Varying a nanobody against a Bacteroidota transcriptional regulator

The starting design is a 118-residue nanobody, and its target is a transcriptional regulator from Bacteroidota. Every structure and binding outcome here is a computed prediction, with no experiment behind it. Numbering is sequential along each chain and follows no antibody scheme.

Target sequence: MNTSHKPRTMTSTDNHRSCFDWGSNMQVIRKRNGEIAMTKSELVRFFGVTWRKLNYRLQTIMKSSNLHPDERCAGEEPVFINGQLKGYAPLYPLSIIIALSFLLSSTEAYLFRKYISRKLQTEAAIVTPIFLLGNTKN

Starting nanobody: QVQLQESGGGLVQAGGSLRLSCAASGYTFGIEYMGWYRQAPGKEREFVAAIYWDGNTEYADSVKGRFTISRDNAKNTVYLQMNSLKPEDTAVYYCAAQLISSGVEKYWGQGTQVTVSS

A model of the two together, with the target as the first chain:
Amino acid sequence: MNTSHKPRTMTSTDNHRSCFDWGSNMQVIRKRNGEIAMTKSELVRFFGVTWRKLNYRLQTIMKSSNLHPDERCAGEEPVFINGQLKGYAPLYPLSIIIALSFLLSSTEAYLFRKYISRKLQTEAAIVTPIFLLGNTKN
Amino acid sequence: QVQLQESGGGLVQAGGSLRLSCAASGYTFGIEYMGWYRQAPGKEREFVAAIYWDGNTEYADSVKGRFTISRDNAKNTVYLQMNSLKPEDTAVYYCAAQLISSGVEKYWGQGTQVTVSS
């Protein structure tokens, strides 16, 4: 993708990636801009499960022979502890997040599955009325 | 390459205590997770206890209230204090670690034998 040559400005931190979070009344919201990409730490908090449960299910997904290479990772993010770089946490793309939601039994996972299903049904309905209106004016 | 060195195993009478140690070395990335698993002869390896980089802990139900996991961040060493030991706790105890950068991959120690006699 792009290799940045610019000096560090503050305009880019909000556009690096987006993630899911919880809003009022346990509604799924999307924070920041960019493509969905979430760390394991963010997924633990979002799905309301332990690190061990999340890691076990993620491992199950990563062993699947039907994943293409670009489905396994959406990049990485540096992790700093007390100002020192401690490593680069993998970022997981939307497809992995959806797969996790079907392997977890938390209330958060259930609500996320409902949210995704509604989003897909709502997106399909938007296109039809425009085409029907255009066709009838002749 | 991460290397994990367990110590502290041995023979102990029921009701007794042992303290296991696991020191991590040979890594360039921070440790996300360290913990203990155990395996009795003829059984699957099972989870015992874990401590995460943020200080949170997790325990198997069979050891809650008897075992305590702790960490010395300066030494990258985790400890498992095992109290009120029972014959059912007899197993090889394995240290496991996961790095921030390793995704789902775990690293394992060689194991230390704990034998609890009645």

The nanobody spans a helical surface and a neighbouring set of strands. On the strands, its CDR1 residues Phe29 and Gly30 and CDR3 residues Ile100 and Ser101 meet the target around Lys86 to Ala89. On the helices, its Glu32 and Tyr52 lie against target Trp51, its Phe47 and Glu58 against target Arg52, and its Gln98, Gly103 and Val104 reach target Lys40 and the stretch from Asn55 to Gln59. All replacements are in the nanobody, and each variant is built on and compared with the template, the best design so far.

The first variant is Tyr52Trp/Val104Asp. Tyr52 in CDR2 rests on target Trp51, and Val104 in CDR3 on target Asn55, Leu58 and Gln59. With these replacements, predicted binding goes down sharply. The variant has no reliable placement on the target. A carboxylate beside target Leu58 may be costly to bury, though the larger ring at 52 could also be responsible.

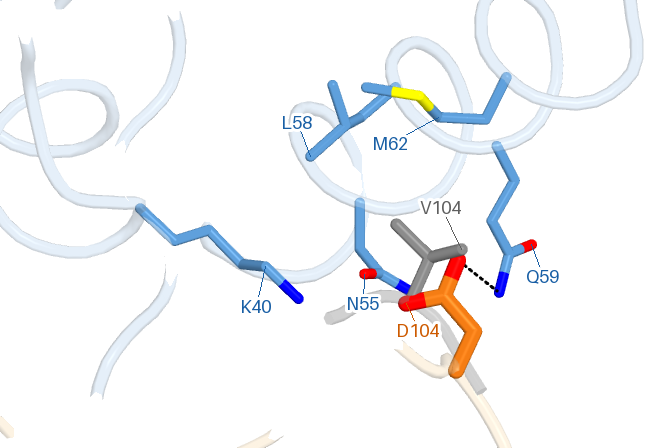
Val104Asp near target Asn55, Leu58 and Gln59, with the old side chain gray, the new one orange and target residues blue. Only one of the repeated predictions is pictured each time, with dashes for its possible hydrogen bonds; the text counts only contacts that most of the models share.

Next comes Phe29Ser/Glu32Tyr/Gln98Glu/Glu105Asp. Phe29 covers target Lys86, Gly87 and Tyr88, while Glu32 forms a salt bridge to target Lys40 and touches Trp51. Gln98 hydrogen-bonds to target Asn55, and Glu105 has no lasting contact. The set is a predicted gain for binding and becomes the template. Glu98 takes over the salt bridge to target Lys40 and hydrogen-bonds to Trp51, against which Tyr32 now lies. Ser29 only grazes the strand, and Asp105 stays free. Val104 gains a backbone hydrogen bond to target Gln59 but stops packing against Asn55. Moving the acid to 98 plausibly frees position 32 for an aromatic ring, although no single replacement can be credited.

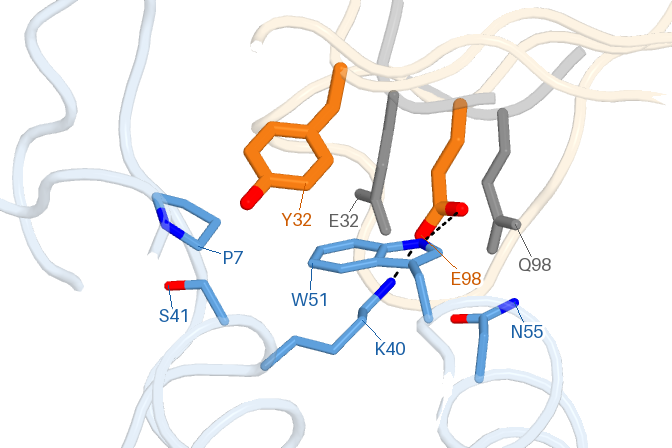
Glu32Tyr and Gln98Glu with target Lys40, Trp51 and Asn55.

Tyr32Trp/Glu98Ala alters the ring beside target Trp51 and the acid that engages target Lys40 and Trp51. Modelled binding trails far behind that of the template, and no dependable complex emerges. Alanine can make neither the salt bridge nor the side-chain hydrogen bond, and tryptophan may be too large for position 32.

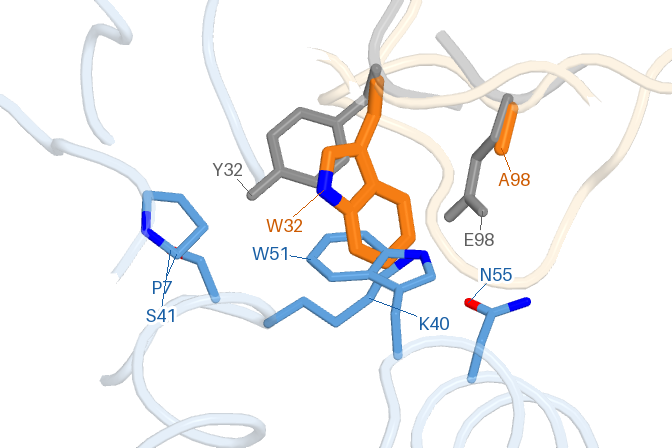
Tyr32Trp and Glu98Ala, laid onto the template's pose, near target Lys40, Trp51 and Asn55.

In Trp53Phe/Gly103Met, the outgoing CDR2 tryptophan touches target Pro7 and Ile81, and the glycine's backbone hydrogen-bonds to target Lys40. Against the template, this variant is expected to bind far worse. Its position on the target is uncertain. A side chain at 103 might crowd the interface or distort the loop, but the smaller ring at 53 may contribute too.

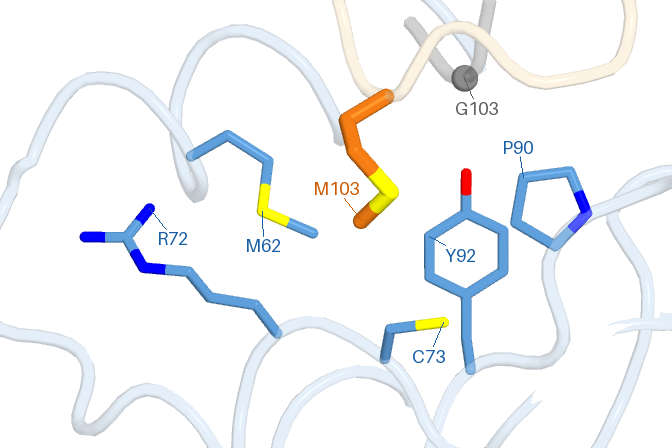
Gly103Met with target Met62, Pro90 and Tyr92.

Tyr52Asp/Val104Pro replaces the tyrosine on target Trp51 and the valine on target Leu58, Gln59 and Met62, whose backbone bonds to Asn55 and Gln59. All told, the variant is predicted to bind more strongly, and it is carried forward. Pro104 keeps the packing and the bond to target Asn55, though not the bond to Gln59. Asp52 has no steady partner, but Tyr33 now meets target Trp51 and Tyr32 reaches target Val79. Proline may stiffen CDR3 while staying compact and nonpolar, and a smaller residue at 52 may let the CDR1 rings settle in.

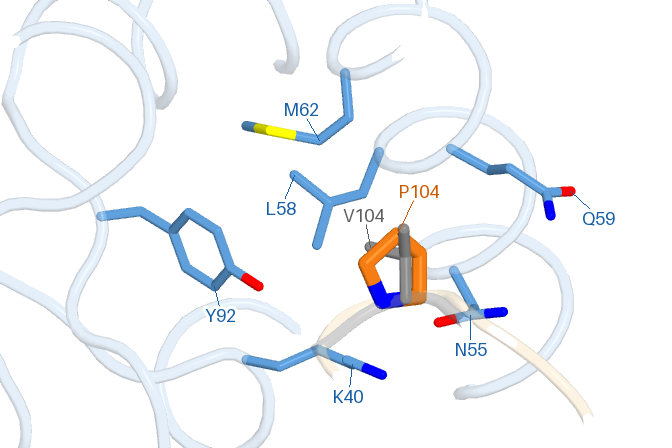
Val104Pro with target Asn55, Leu58, Gln59 and Met62.

Tyr32Phe/Glu58Val/Ile100Pro/Gly103Asn involves all three loops. Tyr32 touches target Trp51 and Val79, and Glu58 hydrogen-bonds to target Thr50 and pairs with Arg52. Ile100 sits on target Val79 and Lys86 to Ala89, while Gly103 bonds to target Lys40. If these replacements are applied, computed binding drops steeply. No trustworthy pose remains. Valine cannot form the salt bridge and proline constrains the backbone, but the cause cannot be singled out.

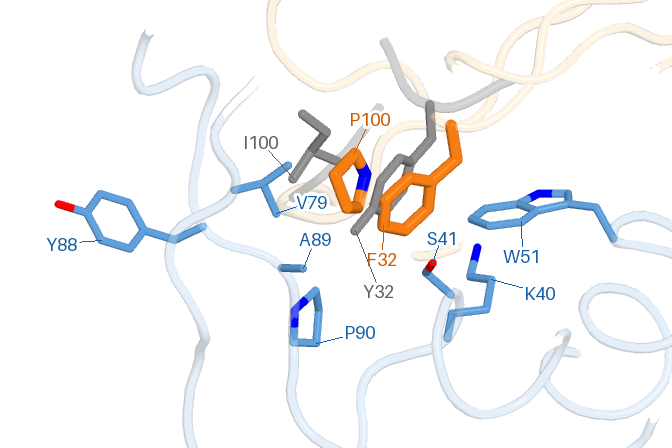
Ile100Pro and Tyr32Phe, laid onto the template's pose, near target Trp51, Val79, Tyr88 and Ala89.

Ile100Val/Gly103Glu shortens the side chain on the target's strands and adds one where the backbone meets target Lys40. The pair is a large predicted loss, with no well-defined complex. An acid near a lysine might seem attractive, but position 103 may need glycine's small size and flexibility. Valine may also leave a gap against the strands.

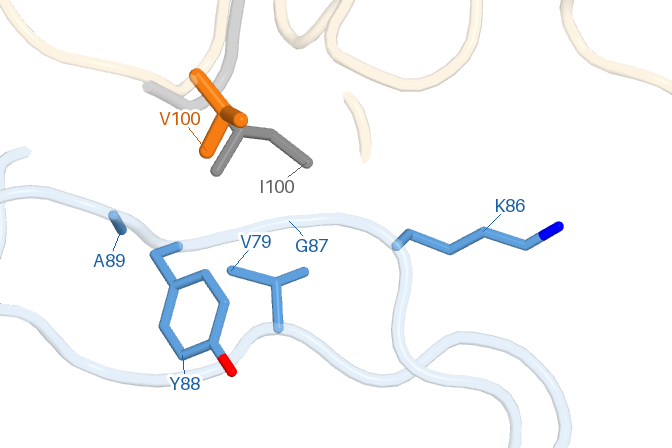
Ile100Val with target Val79 and Lys86 to Ala89.

Pro104Phe/Lys106Asp changes the proline on target Leu58, Gln59 and Met62, along with a CDR3 lysine that brushes target Asn55. Predicted binding falls short of the template's. Phe104 covers the same patch and touches target Asn55, but the backbone hydrogen bond is gone, and Asp106 has no regular contact. Tyr32 also loses target Val79, and Ile100 loses target Tyr88. The bulky ring may nudge the nanobody out of its close fit.

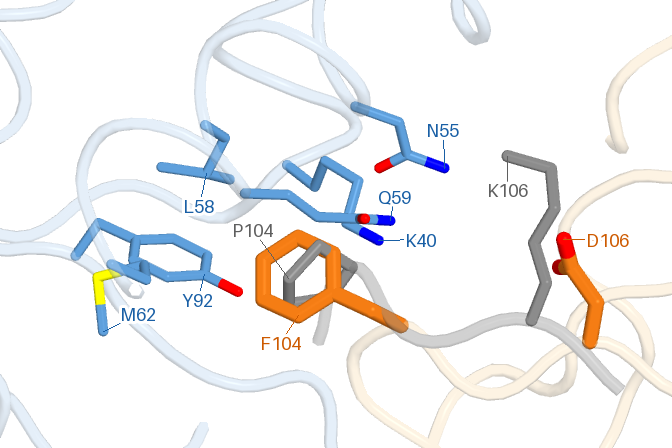
Pro104Phe and Lys106Asp near target Asn55, Leu58, Gln59 and Met62.

Trp53Tyr/Asn56Asp lies within CDR2, where Trp53 now rests on target Ser41 and Ile81 and Asn56 has no stable contact. The variant is expected to bind about as well as the template, which stays in place. Tyr53 retains only target Ile81, and Asp56 remains unengaged. The smaller ring appears to be tolerated.

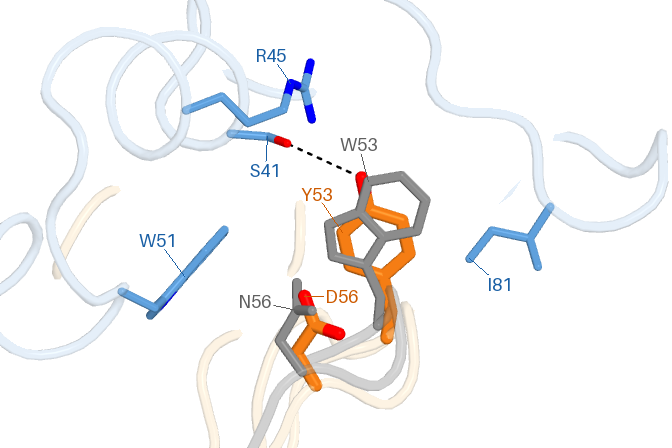
Trp53Tyr and Asn56Asp near target Ser41, Arg45, Trp51 and Ile81.

Tyr32Trp/Ser101Arg enlarges the ring on target Trp51 and Val79 and a CDR3 serine that skims target Tyr88 and Pro90. Overall, it binds much more weakly in the prediction and finds no convincing orientation. Both variants with Trp32 have now fared this way, suggesting limited room there, although arginine could also crowd the strand.

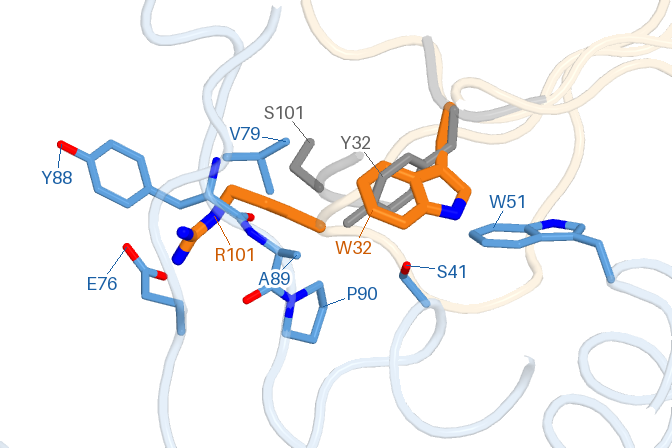
Tyr32Trp and Ser101Arg, laid onto the template's pose, near target Trp51, Val79, Tyr88 and Pro90.

Tyr32Asn/Ile100Leu replaces two residues that share target Val79, with Tyr32 also on target Trp51 and Ile100 on the strand from Lys86 to Ala89. With this pair, predicted binding goes far down, and the model cannot place the nanobody with confidence. Asparagine gives up the aromatic surface, while leucine keeps isoleucine's size but branches differently. Either could spoil the fit.

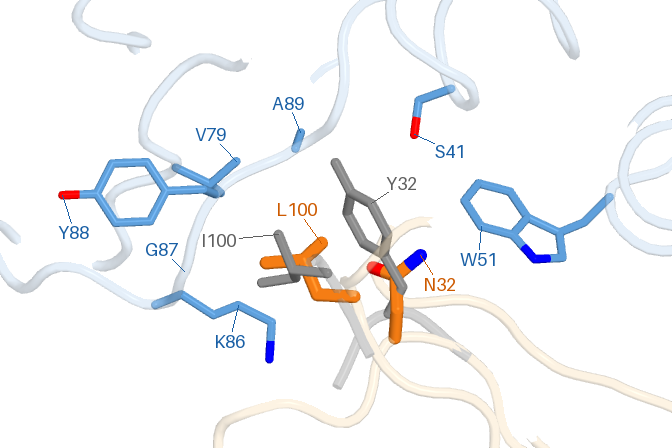
Ile100Leu and Tyr32Asn with target Trp51, Val79 and Lys86 to Ala89.

Ile100Val/Asp105Tyr trims the same strand-facing isoleucine and replaces an aspartate at the fringe of target Gln59. This is a heavy loss for modelled binding, again without a secure pose. Since Asp105 contributes little direct contact, suspicion falls on the missing methyl group at 100, though a new tyrosine could interfere in its own right.

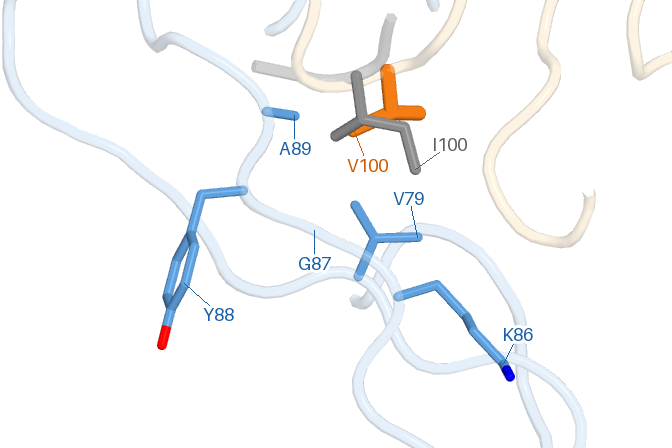
Ile100Val beside target Val79, Gly87, Tyr88 and Ala89.

Met34Glu/Trp53Tyr combines a CDR1 position that has no steady target contact with the ring on target Ser41 and Ile81. Its predicted binding surpasses that of the template, and it becomes the new one. Tyr53 hydrogen-bonds to target Ser41 and nestles among Ser41, Trp51, Val79 and Ile81. Tyr32 gains target Lys40 and Asp52 gains target Trp51, while Glu58 packs less against target Arg52. Glu34 itself stays out of contact. Because Tyr53 changed little when paired with Asp56, either Glu34 helps indirectly or Asp56 masked a benefit.

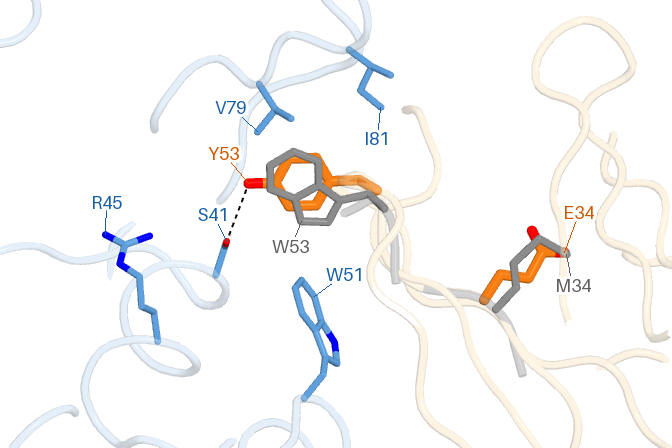
Trp53Tyr and Met34Glu near target Ser41, Trp51, Val79 and Ile81.

Tyr33Thr/Ile100Leu removes a CDR1 ring from target Trp51 and reshapes the side chain on the target's strands. Compared with the template, it is predicted to bind far worse, and its pose is unresolved. Threonine probably cannot cover the tryptophan as tyrosine does, and Leu100 is again a suspect.

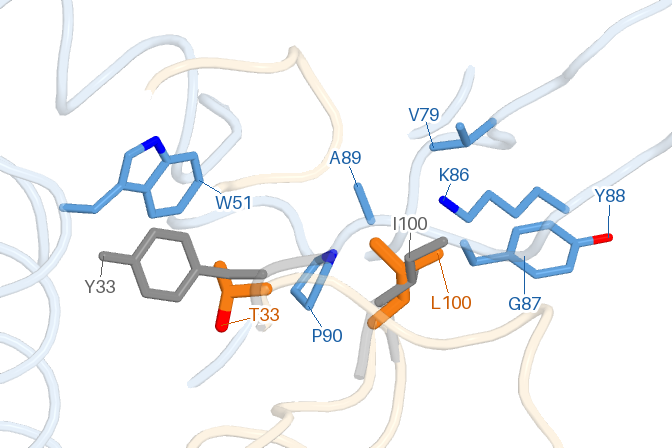
Ile100Leu and Tyr33Thr with target Trp51, Val79 and Lys86 to Ala89.

In Gly30Gln/Tyr33Lys, the original glycine makes a backbone-to-backbone hydrogen bond with target Lys86, and the tyrosine leans on target Trp51. Taken together, the replacements greatly weaken computed binding and leave no credible arrangement. Glutamine may disfavor the backbone shape needed at the strand, while lysine trades a ring for positive charge near an already basic surface.

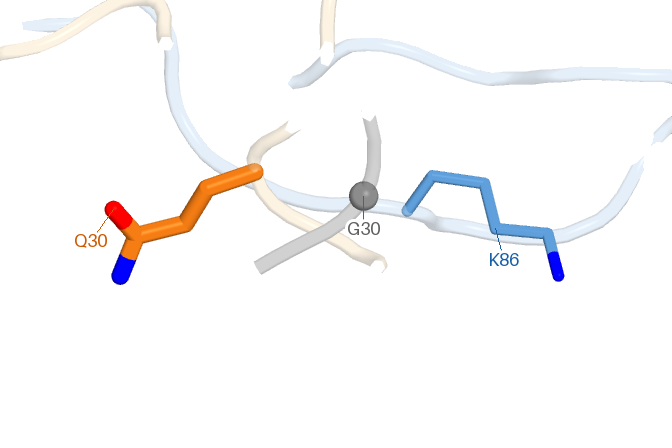
Gly30Gln, laid onto the template's pose, beside target Lys86.

Tyr32Phe/Ile100Phe/Pro104Phe/Asp105Thr brings in three phenylalanines. Tyr32 currently touches target Lys40, Ser41, Trp51 and Ala89, and Ile100 sits on the strands. Pro104 bonds to target Asn55 and covers Leu58, Gln59 and Met62, with Asp105 just reaching Gln59. If this set is applied, predicted binding falls a long way. Phe32 keeps only target Lys40 and Trp51, Phe100 loses target Tyr88 and Ala89, Phe104 packs without the backbone bond, and Thr105 has no steady contact. Glu58 regains packing on target Arg52, but Tyr53 loses its bond to target Ser41 and its hold on Trp51 and Ile81. The added bulk seems to loosen the surrounding interface.

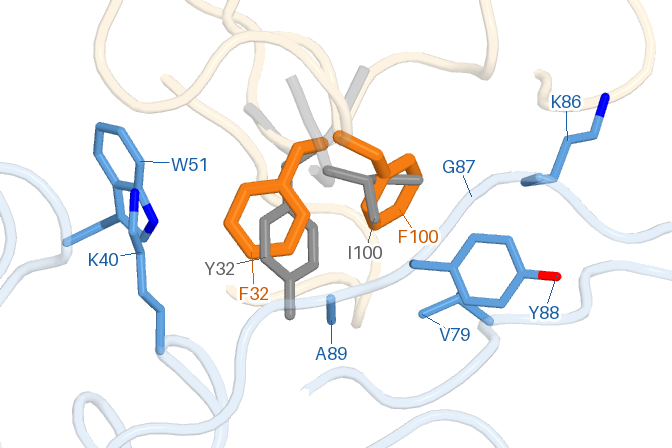
Ile100Phe and Tyr32Phe with target Lys40, Trp51, Val79 and Lys86 to Ala89.

Tyr32Arg/Tyr33Phe changes both CDR1 tyrosines on target Trp51, the first of which also meets target Lys40, Ser41 and Ala89. The pair is a major predicted loss. Both new residues still touch target Trp51, and Arg32 hydrogen-bonds to target Ser41. However, Tyr53 loses that serine and Asp52 loses the tryptophan. Arginine may displace Tyr53 and sit poorly near target Lys40, though the missing hydroxyl at 33 could also matter.

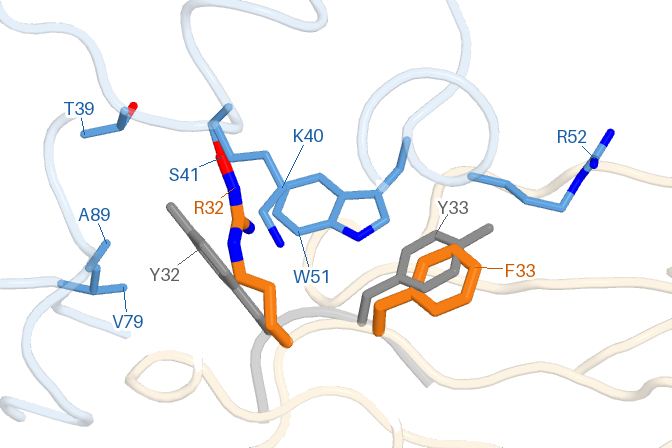
Tyr32Arg and Tyr33Phe with target Lys40, Ser41 and Trp51.

The best design overall carries Phe29Ser/Glu32Tyr/Met34Glu/Tyr52Asp/Trp53Tyr/Gln98Glu/Val104Pro/Glu105Asp. Its interface is modelled with confidence, and it is predicted to bind far better than the starting nanobody.

Final nanobody: QVQLQESGGGLVQAGGSLRLSCAASGYTSGIYYEGWYRQAPGKEREFVAAIDYDGNTEYADSVKGRFTISRDNAKNTVYLQMNSLKPEDTAVYYCAAELISSGPDKYWGQGTQVTVSS

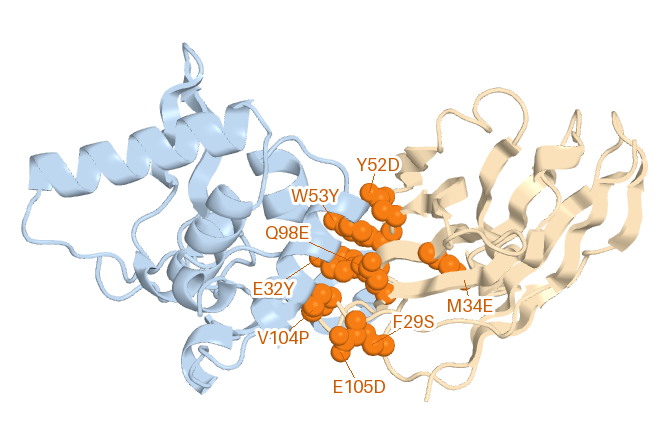
The whole final complex, with the target pale blue, the nanobody pale orange and side chains that differ from the start as orange spheres.

The predictions favor a binder that surrounds target Trp51 with tyrosines at 32, 33 and 53, the last also hydrogen-bonding to target Ser41, and a small residue such as aspartate at 52. They favor acids facing the target's basic residues: Glu98 at Lys40, and Glu58 at Arg52, where framework Phe47 also packs. Isoleucine at 100 suits the strand surface from target Val79 to Ala89, and compact, nonpolar proline at 104 suits target Leu58, Gln59 and Met62. Glycines at 30 and 103 supply backbone bonds to target Lys86 and Lys40.

The predictions disfavor charge or a large ring at 104, side chains at either glycine, loss of either acid, and departures from Tyr32, Tyr33 or Ile100, even conservative ones. Since replacements always came in groups, these preferences are inferences, best supported at 32, 100 and 103, where several different replacements accompany the same large predicted loss.